Scientist: The target is a DUF4265 domain-containing protein from Alteromonas: MDLYIGKGIDSLLFGITENEAQKLLGSPDKSYFTDSGCKRIQYNELEIELSFEPDSDNRLGWLEVHNKEAKLFGSSLIGLSEKTAVELLSSMLNSKPKYDDFGGFTSINYEDEWLELQVQFGIVKCINFGVLFRENGAPSWPRT

The starting antibody Fv, numbered sequentially along each chain, is: VH: EVQLQESGAELMKPGASVKISCKATGYTSKNNYTEWIKQRPGHSLEWIGEILITLGIAYYNEKVKGKVTFTADASSNTAYMQLSSLTSEDSAVYYCARYDDDDYYWGQGTTLTVSS VL: DIELTQSPATLSVTPGDSVSLSCRASQSILNYLHWYQQKSHESPRLLIKYASESVSGIPSRFSGSGSGTDFTLSINSVETEDFGVYFCQQSSQLPATFGGGTKLDIK

Predicted complex (target, then binder):
């Protein structure tokens, strides 16, 4: 399972519809709506959650990854210490993260990359990331 | 109107290095990957890799690791591909391309000839 | 890597003929298959996206079909401007890969 900044997970690409995602992955184990109206679907075996964005024609715009086998830049970050994960990303990214403490977890945000690490008890627990945007605020959908 | 403008043809000696440029003009997002594609005479098109010019994030075909380096200048909307340790197998046309807003834009191609 | 096999390698036709070009994938790529035309000394040009979706500015005589592993590009009533090489390309997974091409020649 390889994560690609601004693109998605393997063949699961930002910009696909929920119907297209279900053709790739099958029926989800759970679905719900967030307070902002995003439709979320969960795949328990893959340990991922997909978010379909109403402001982007209900296309896949955000991914939450809990699977420790997931690789970003060829490395498995989930299960690493916060320090080790941030040091690794600092060798691959030019930007510095912003830290926010929410009591139950720490959010480490790379805002330009649309990348977030969530840390509990000093350990990376999930990787969240989304589509990149044009200067006018419209998504830069990946595709060939 | 989006256009991708590549640098001109190159004639190089074996063992040298070359840097090919691709400048994007018109209404196009710097947050869409700029791709590089190789076409040797008598061979299929080969995807070399891609770069986000704003962030410098690059992905390479495993087959070209150690041969190719991508760089970019975001202020000029320009991507660069450097090929090192040139051999006759590097003689090809090199295209840049960018998918943006349901269209797929291609550069005119850069012909690289490595003398034997 | 996903291998794409195009057939035939060369197809000789008279203008006005209708033709079908085949592309076969080594594993399922759903509908993530795109068709390109390349004329001599030119960059490739996108004809069909996602197996069957039309592209703005492309003549309606070009159409695509298929899903999974077997794909077809159809050209109804070939015109002299259509001669060149046709490539399929998958975007299902990195690295992106291309078929070997089908050359459409005038008979």

Where does it sit?

Colleague: Mostly on loops. The site includes the target's Tyr4 to Ile16, a C-terminal stretch from Leu132 to Thr144, and helical residues such as Leu24 and Glu113. All structures and binding effects here come from computation rather than measurement.

Scientist: What does heavy-chain Tyr99Phe/Asp100His do?

Colleague: It is predicted to bind far worse. In CDR-H3, Tyr99 lies against target residues Pro142 to Thr144, and Asp100 forms a salt bridge with target Arg134. The mutant gives up a hydroxyl and a negative charge, and has no reliable placement.

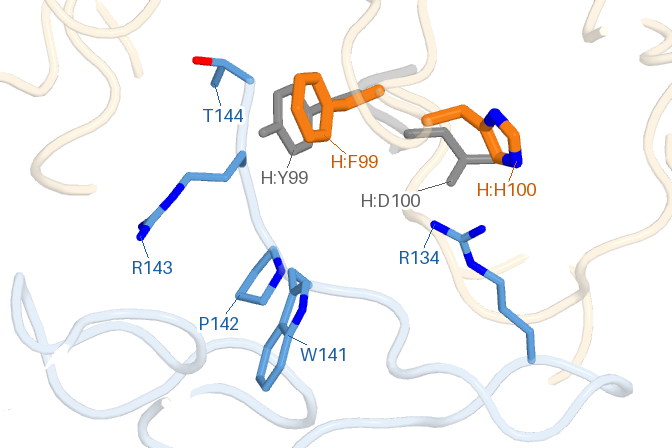
Heavy-chain Tyr99Phe/Asp100His near target Arg134 and Arg143, with old side chains gray, new ones orange and target residues blue. Dashes in these pictures mark polar contacts in a single prediction; only those that persist from model to model count as bonds in the text.

Scientist: And heavy-chain Tyr27Asp?

Colleague: Predicted binding is much worse. This CDR-H1 tyrosine rests on target Arg134 and hydrogen-bonds to target Asn136. Aspartate keeps neither contact, perhaps being too short, and its neighbours lose hold of target Ser140 and Trp141.

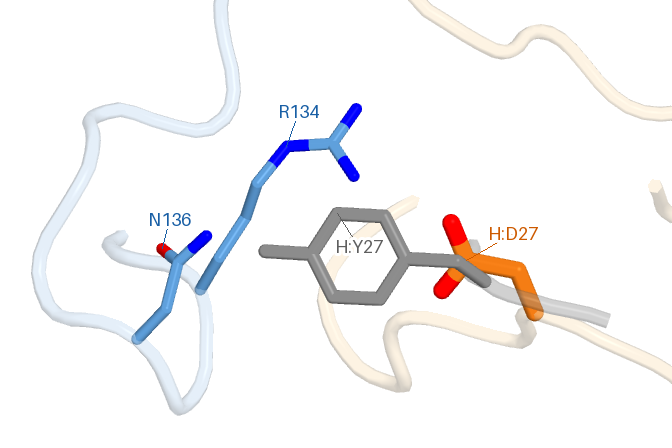
Heavy-chain Tyr27Asp beside target Arg134 and Asn136.

Scientist: What about heavy-chain Leu55His with light-chain Ser92Gln?

Colleague: That pair is also expected to bind far worse. Leu55 in CDR-H2 leans on target Asp112 and Glu113, while Ser92 in CDR-L3 only grazes target Asp10 and Ser11. The mutant's position is too uncertain to explain the loss.

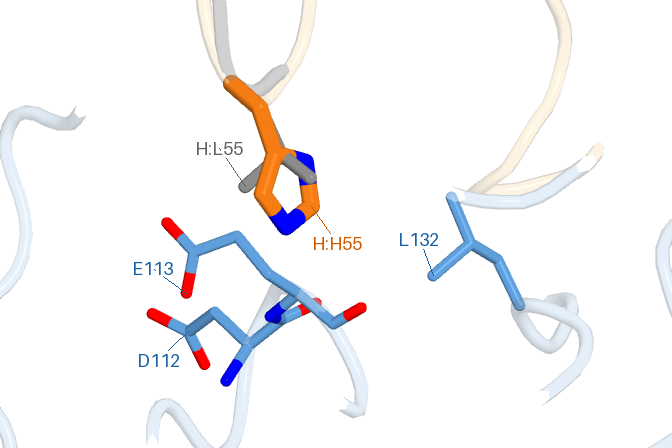
Heavy-chain Leu55His, laid onto the earlier design's pose, near target Asp112, Glu113 and Leu132.

Scientist: How does heavy-chain Ser29Phe/Asp100Glu fare?

Colleague: Far worse, by prediction. Ser29 touches target Arg134 and hydrogen-bonds to target Ser140, which phenylalanine's side chain cannot do. Glutamate keeps Asp100's charge but reaches farther. No dependable pose emerges, and either replacement could be responsible.

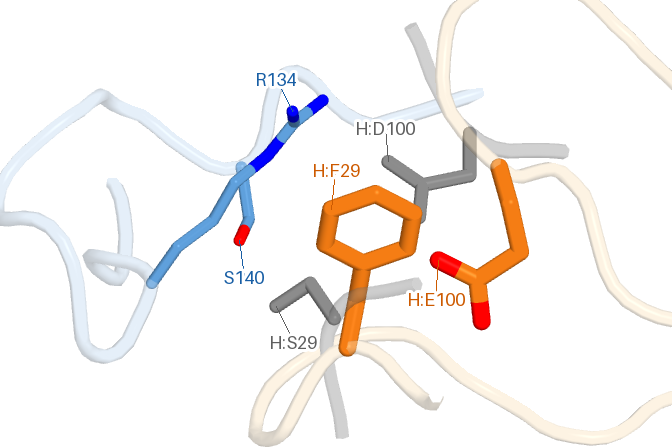
Heavy-chain Ser29Phe/Asp100Glu near target Arg134 and Ser140.

Scientist: And light-chain Tyr50Leu/Ala96Tyr?

Colleague: This mutant is predicted to bind better and becomes the baseline. In CDR-L2, Tyr50 merely brushes target Arg143, whereas leucine settles against target Thr144. In CDR-L3, Ala96 has no lasting contact, but tyrosine is long enough to hydrogen-bond to target Lys7. Either or both may help.

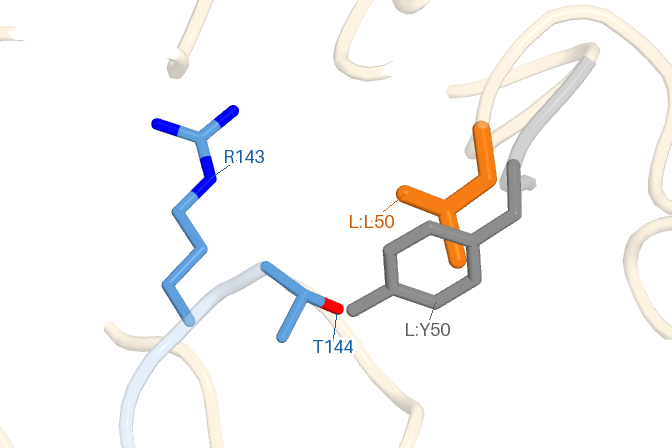
Light-chain Tyr50Leu beside target Arg143 and Thr144.

Scientist: From there, what about heavy-chain Asn32Ser with light-chain Ser91Gln?

Colleague: They are predicted to bind worse. Asn32 hydrogen-bonds to the target's backbone at Trp141, and Ser91 does so at Thr144. The shorter serine and longer glutamine lose both bonds, suggesting that reach matters as well as polarity.

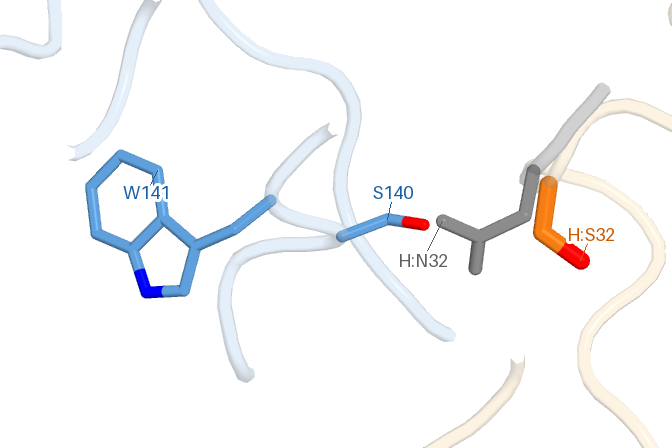
Heavy-chain Asn32Ser near target Ser140 and Trp141.

Scientist: What happens with heavy-chain Asp100Glu/Tyr104Arg?

Colleague: Modelled binding is far worse. Glu100 fails to keep the salt bridge to target Arg134. Tyr104 lies against and hydrogen-bonds to target Arg143, while its replacement only skims target Thr144, possibly repelled by Arg143's like charge.

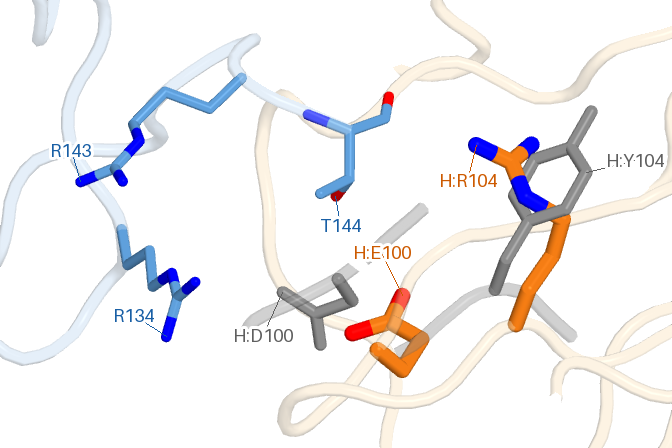
Heavy-chain Asp100Glu/Tyr104Arg near target Arg134, Arg143 and Thr144.

Scientist: And heavy-chain Asp100Ala with light-chain Ser91Lys?

Colleague: Again the prediction is far worse binding. Alanine cannot pair with target Arg134, and lysine trades Ser91's backbone bond for contact with target Phe121 as the antibody shifts. Every mutant replacing Asp100 so far does badly, though each carries a second replacement.

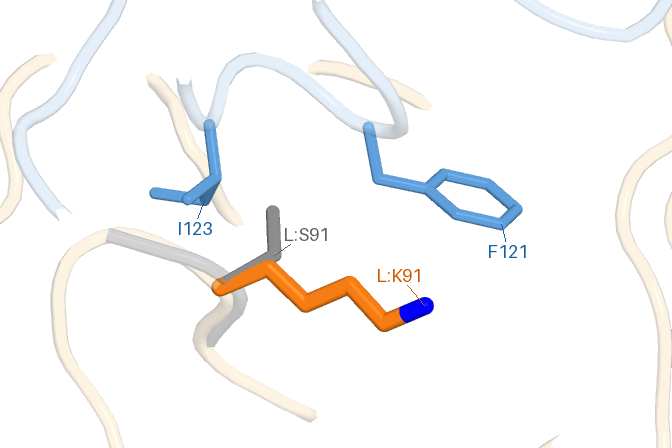
Light-chain Ser91Lys near target Phe121 and Ile123, with the old binder laid onto the new pose.

Scientist: How about heavy-chain Asn31Phe/Tyr104His?

Colleague: It is expected to bind worse. Asn31 touches target Leu132 and hydrogen-bonds to the backbone of target Phe133. Phenylalanine lies against target Phe133 and Glu135 but cannot make that bond. The smaller His104 hardly reaches target Arg143.

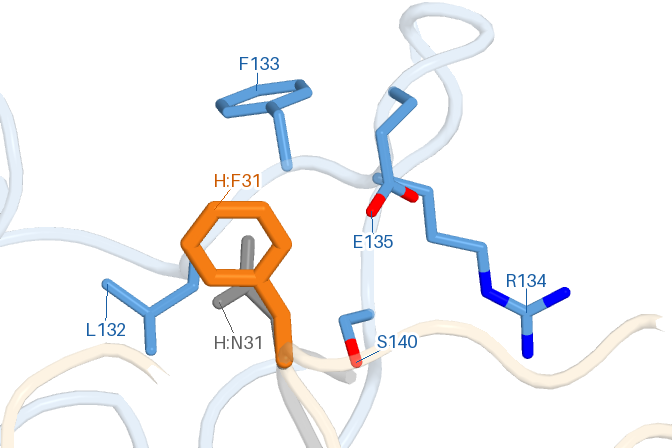
Heavy-chain Asn31Phe among target Leu132, Phe133 and Glu135.

Scientist: What does heavy-chain Ser29Phe/Tyr33Trp give?

Colleague: Better predicted binding, so both are carried forward. Phe29 stays against target Arg134 and Trp33 against target Lys7, although the old hydrogen bonds to target Ser140 and Ile5 go. Broad rings may suit those long basic side chains, and neighbouring CDR-H1 residues gain contacts with target Glu135 and Ser140. Phe29 is evidently tolerable here, which casts suspicion on Asp100Glu in the earlier pairing.

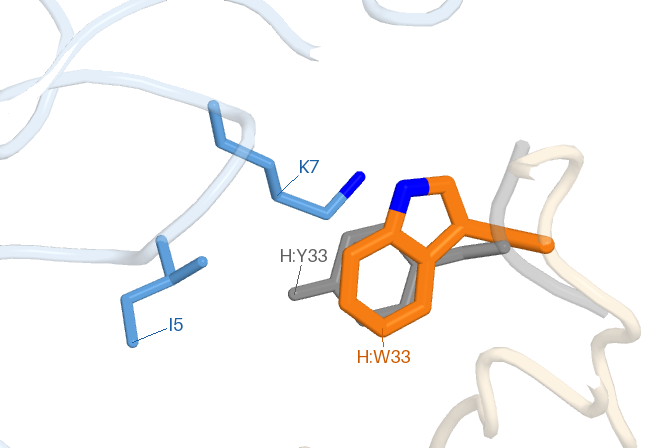
Heavy-chain Tyr33Trp beside target Ile5 and Lys7.

Scientist: And heavy-chain Tyr99Asp alone?

Colleague: It is predicted to bind better, making it the new baseline. Tyrosine simply rests on target Arg143. Aspartate keeps that contact, adds a salt bridge to it, and hydrogen-bonds to the backbone of target Thr144. Matching the arginine's charge plausibly outweighs the contacts lost elsewhere.

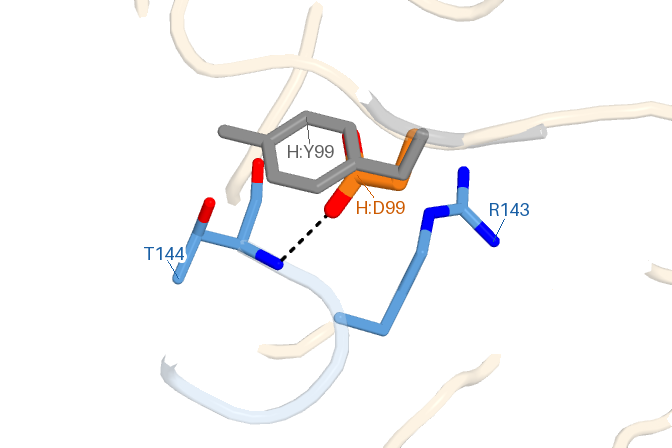
Heavy-chain Tyr99Asp with target Arg143 and Thr144.

Scientist: What about heavy-chain Lys30Arg?

Colleague: Predicted binding is about the same, so lysine stays. Both residues lie against target Glu135 and hydrogen-bond to it through their own backbone, which the swap leaves intact.

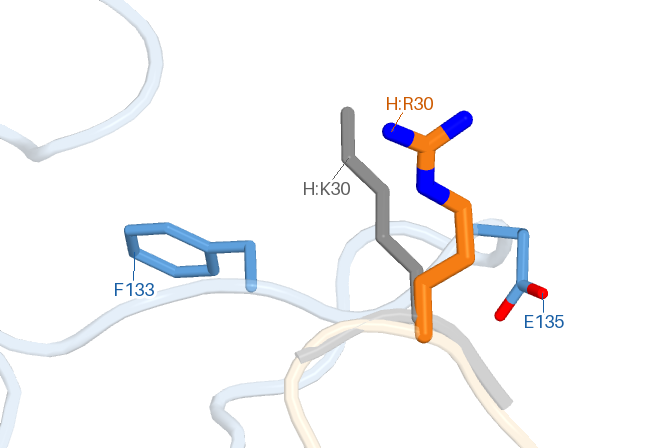
Heavy-chain Lys30Arg near target Phe133 and Glu135.

Scientist: And light-chain Leu50Thr?

Colleague: It makes little predicted difference, and leucine is kept. Threonine still touches target Thr144 and adds a hydrogen bond to its backbone, but heavy-chain Asp99 loses its own bond there, so the two may cancel.

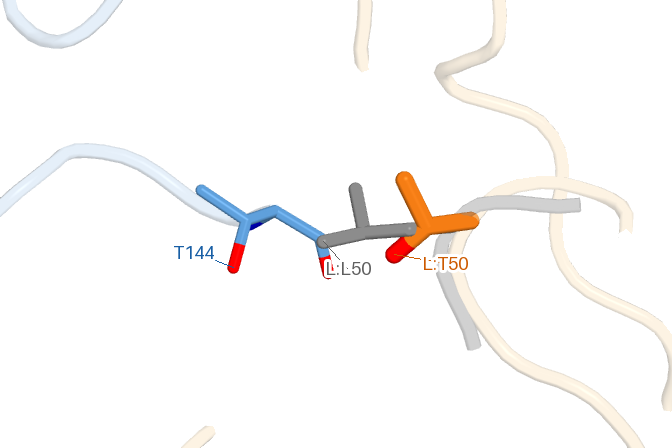
Light-chain Leu50Thr beside target Thr144.

Scientist: How does light-chain Leu30Thr/Leu50Asp compare?

Colleague: The models have it binding worse. Leu30 in CDR-L1 covers Glu20 and Leu24 on a target helix, while threonine scarcely meets Leu24. Asp50 largely loses target Thr144, and light-chain Tyr32 leaves target Ile16. Reduced nonpolar contact is a likely cause.

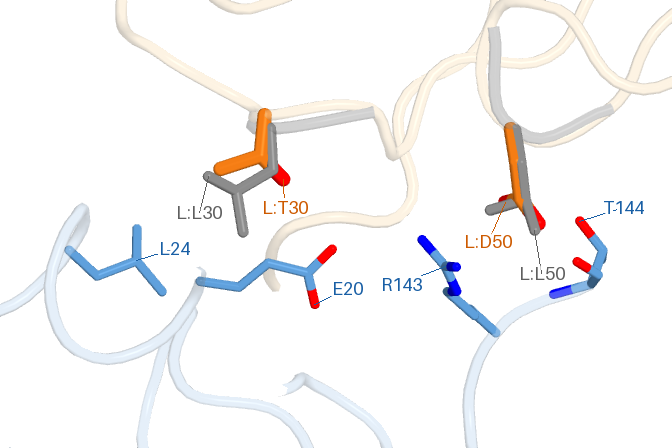
Light-chain Leu30Thr/Leu50Asp near target Glu20, Leu24 and Thr144.

Scientist: What about light-chain Ser92Asp?

Colleague: It is predicted to bind far worse. Serine sits lightly by target Asp10, Ser11 and Leu13. Aspartate presses on Ser11, and light-chain Ser91 loses target Arg143. Those contacts hardly explain so large a drop, though repulsion from Asp10 is possible.

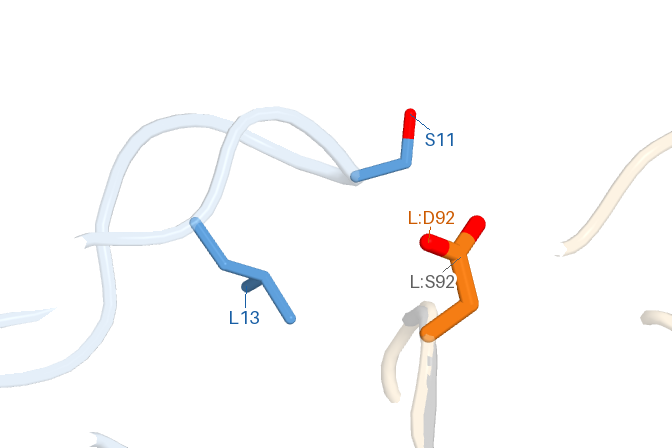
Light-chain Ser92Asp near target Ser11 and Leu13.

Scientist: And heavy-chain Asn31Phe/Leu52Lys?

Colleague: Computed binding is worse. Lys52 meets target Leu132 more fully than leucine does. However, Phe31 gives up Asn31's hydrogen bonds to target Phe133 and Ser140, and touches target Glu135 while heavy-chain Lys30 loses it. Both Phe31 mutants decline, though neither isolates that replacement.

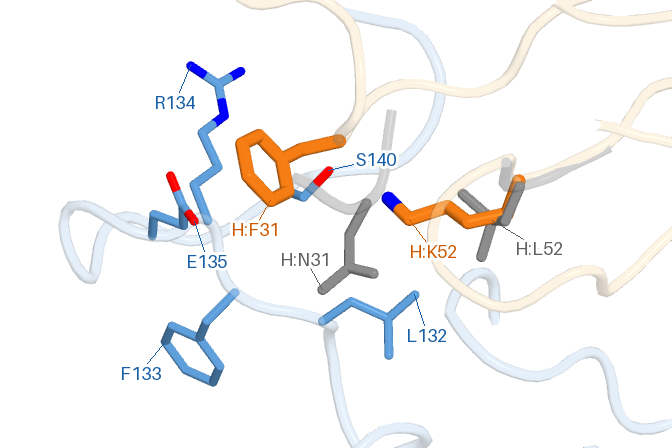
Heavy-chain Asn31Phe/Leu52Lys near target Leu132, Phe133, Glu135 and Ser140.

Scientist: What does heavy-chain Glu50Trp do?

Colleague: It is expected to bind far worse. This CDR-H2 glutamate forms a salt bridge with target Lys7. Tryptophan touches the lysine but cannot balance its charge, and heavy-chain Tyr59 loses contact with it too. That lysine appears to need an acidic partner.

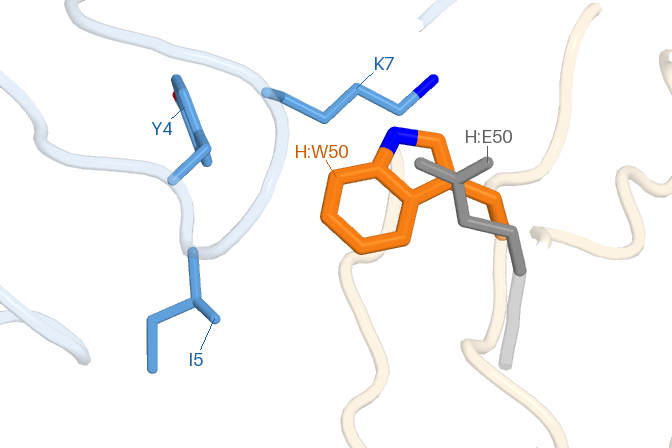
Heavy-chain Glu50Trp beside target Tyr4, Ile5 and Lys7.

Scientist: Which design comes out best overall?

Colleague: The one with heavy-chain Ser29Phe/Tyr33Trp/Tyr99Asp and light-chain Tyr50Leu/Ala96Tyr. It has a confidently modelled interface and is predicted to bind far better than the start: VH: EVQLQESGAELMKPGASVKISCKATGYTFKNNWTEWIKQRPGHSLEWIGEILITLGIAYYNEKVKGKVTFTADASSNTAYMQLSSLTSEDSAVYYCARDDDDDYYWGQGTTLTVSS VL: DIELTQSPATLSVTPGDSVSLSCRASQSILNYLHWYQQKSHESPRLLIKLASESVSGIPSRFSGSGSGTDFTLSINSVETEDFGVYFCQQSSQLPYTFGGGTKLDIK

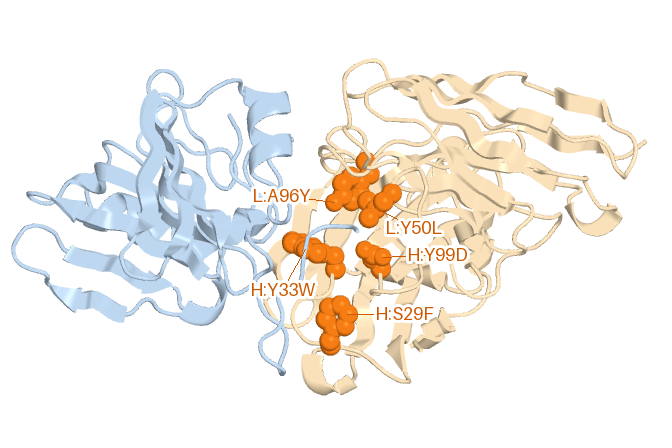
The final complex, with the target pale blue, the binder pale orange and side chains that differ from the start as orange spheres.

Scientist: So what does this target want from a binder?

Colleague: The predictions favor meeting each of three basic target residues with an acid and aromatic rings. Lys7 takes heavy-chain Glu50, Trp33 and Tyr59, plus light-chain Tyr96. Arg143 takes heavy-chain Asp99 and Tyr104. Arg134 takes heavy-chain Phe29 and a CDR-H3 aspartate, which is Asp101 in the final model.

Around these, they favor heavy-chain Asn31 for bonding to the target's backbone, and small serines at light-chain 91 and 92. Nonpolar contacts come from light-chain Leu30 on the target helix, heavy-chain Leu55 by target Asp112 and Glu113, and heavy-chain Ile57 on target Ile5, Phe73 and Leu93. Heavy-chain 30 accepts lysine or arginine, and light-chain 50 leucine or threonine.

They argue against trading heavy-chain Glu50 for a bulky ring, or placing aspartate at heavy-chain 27 or light-chain 92. On the weaker evidence of paired replacements, heavy-chain Asp100 and Tyr104 are also best left alone.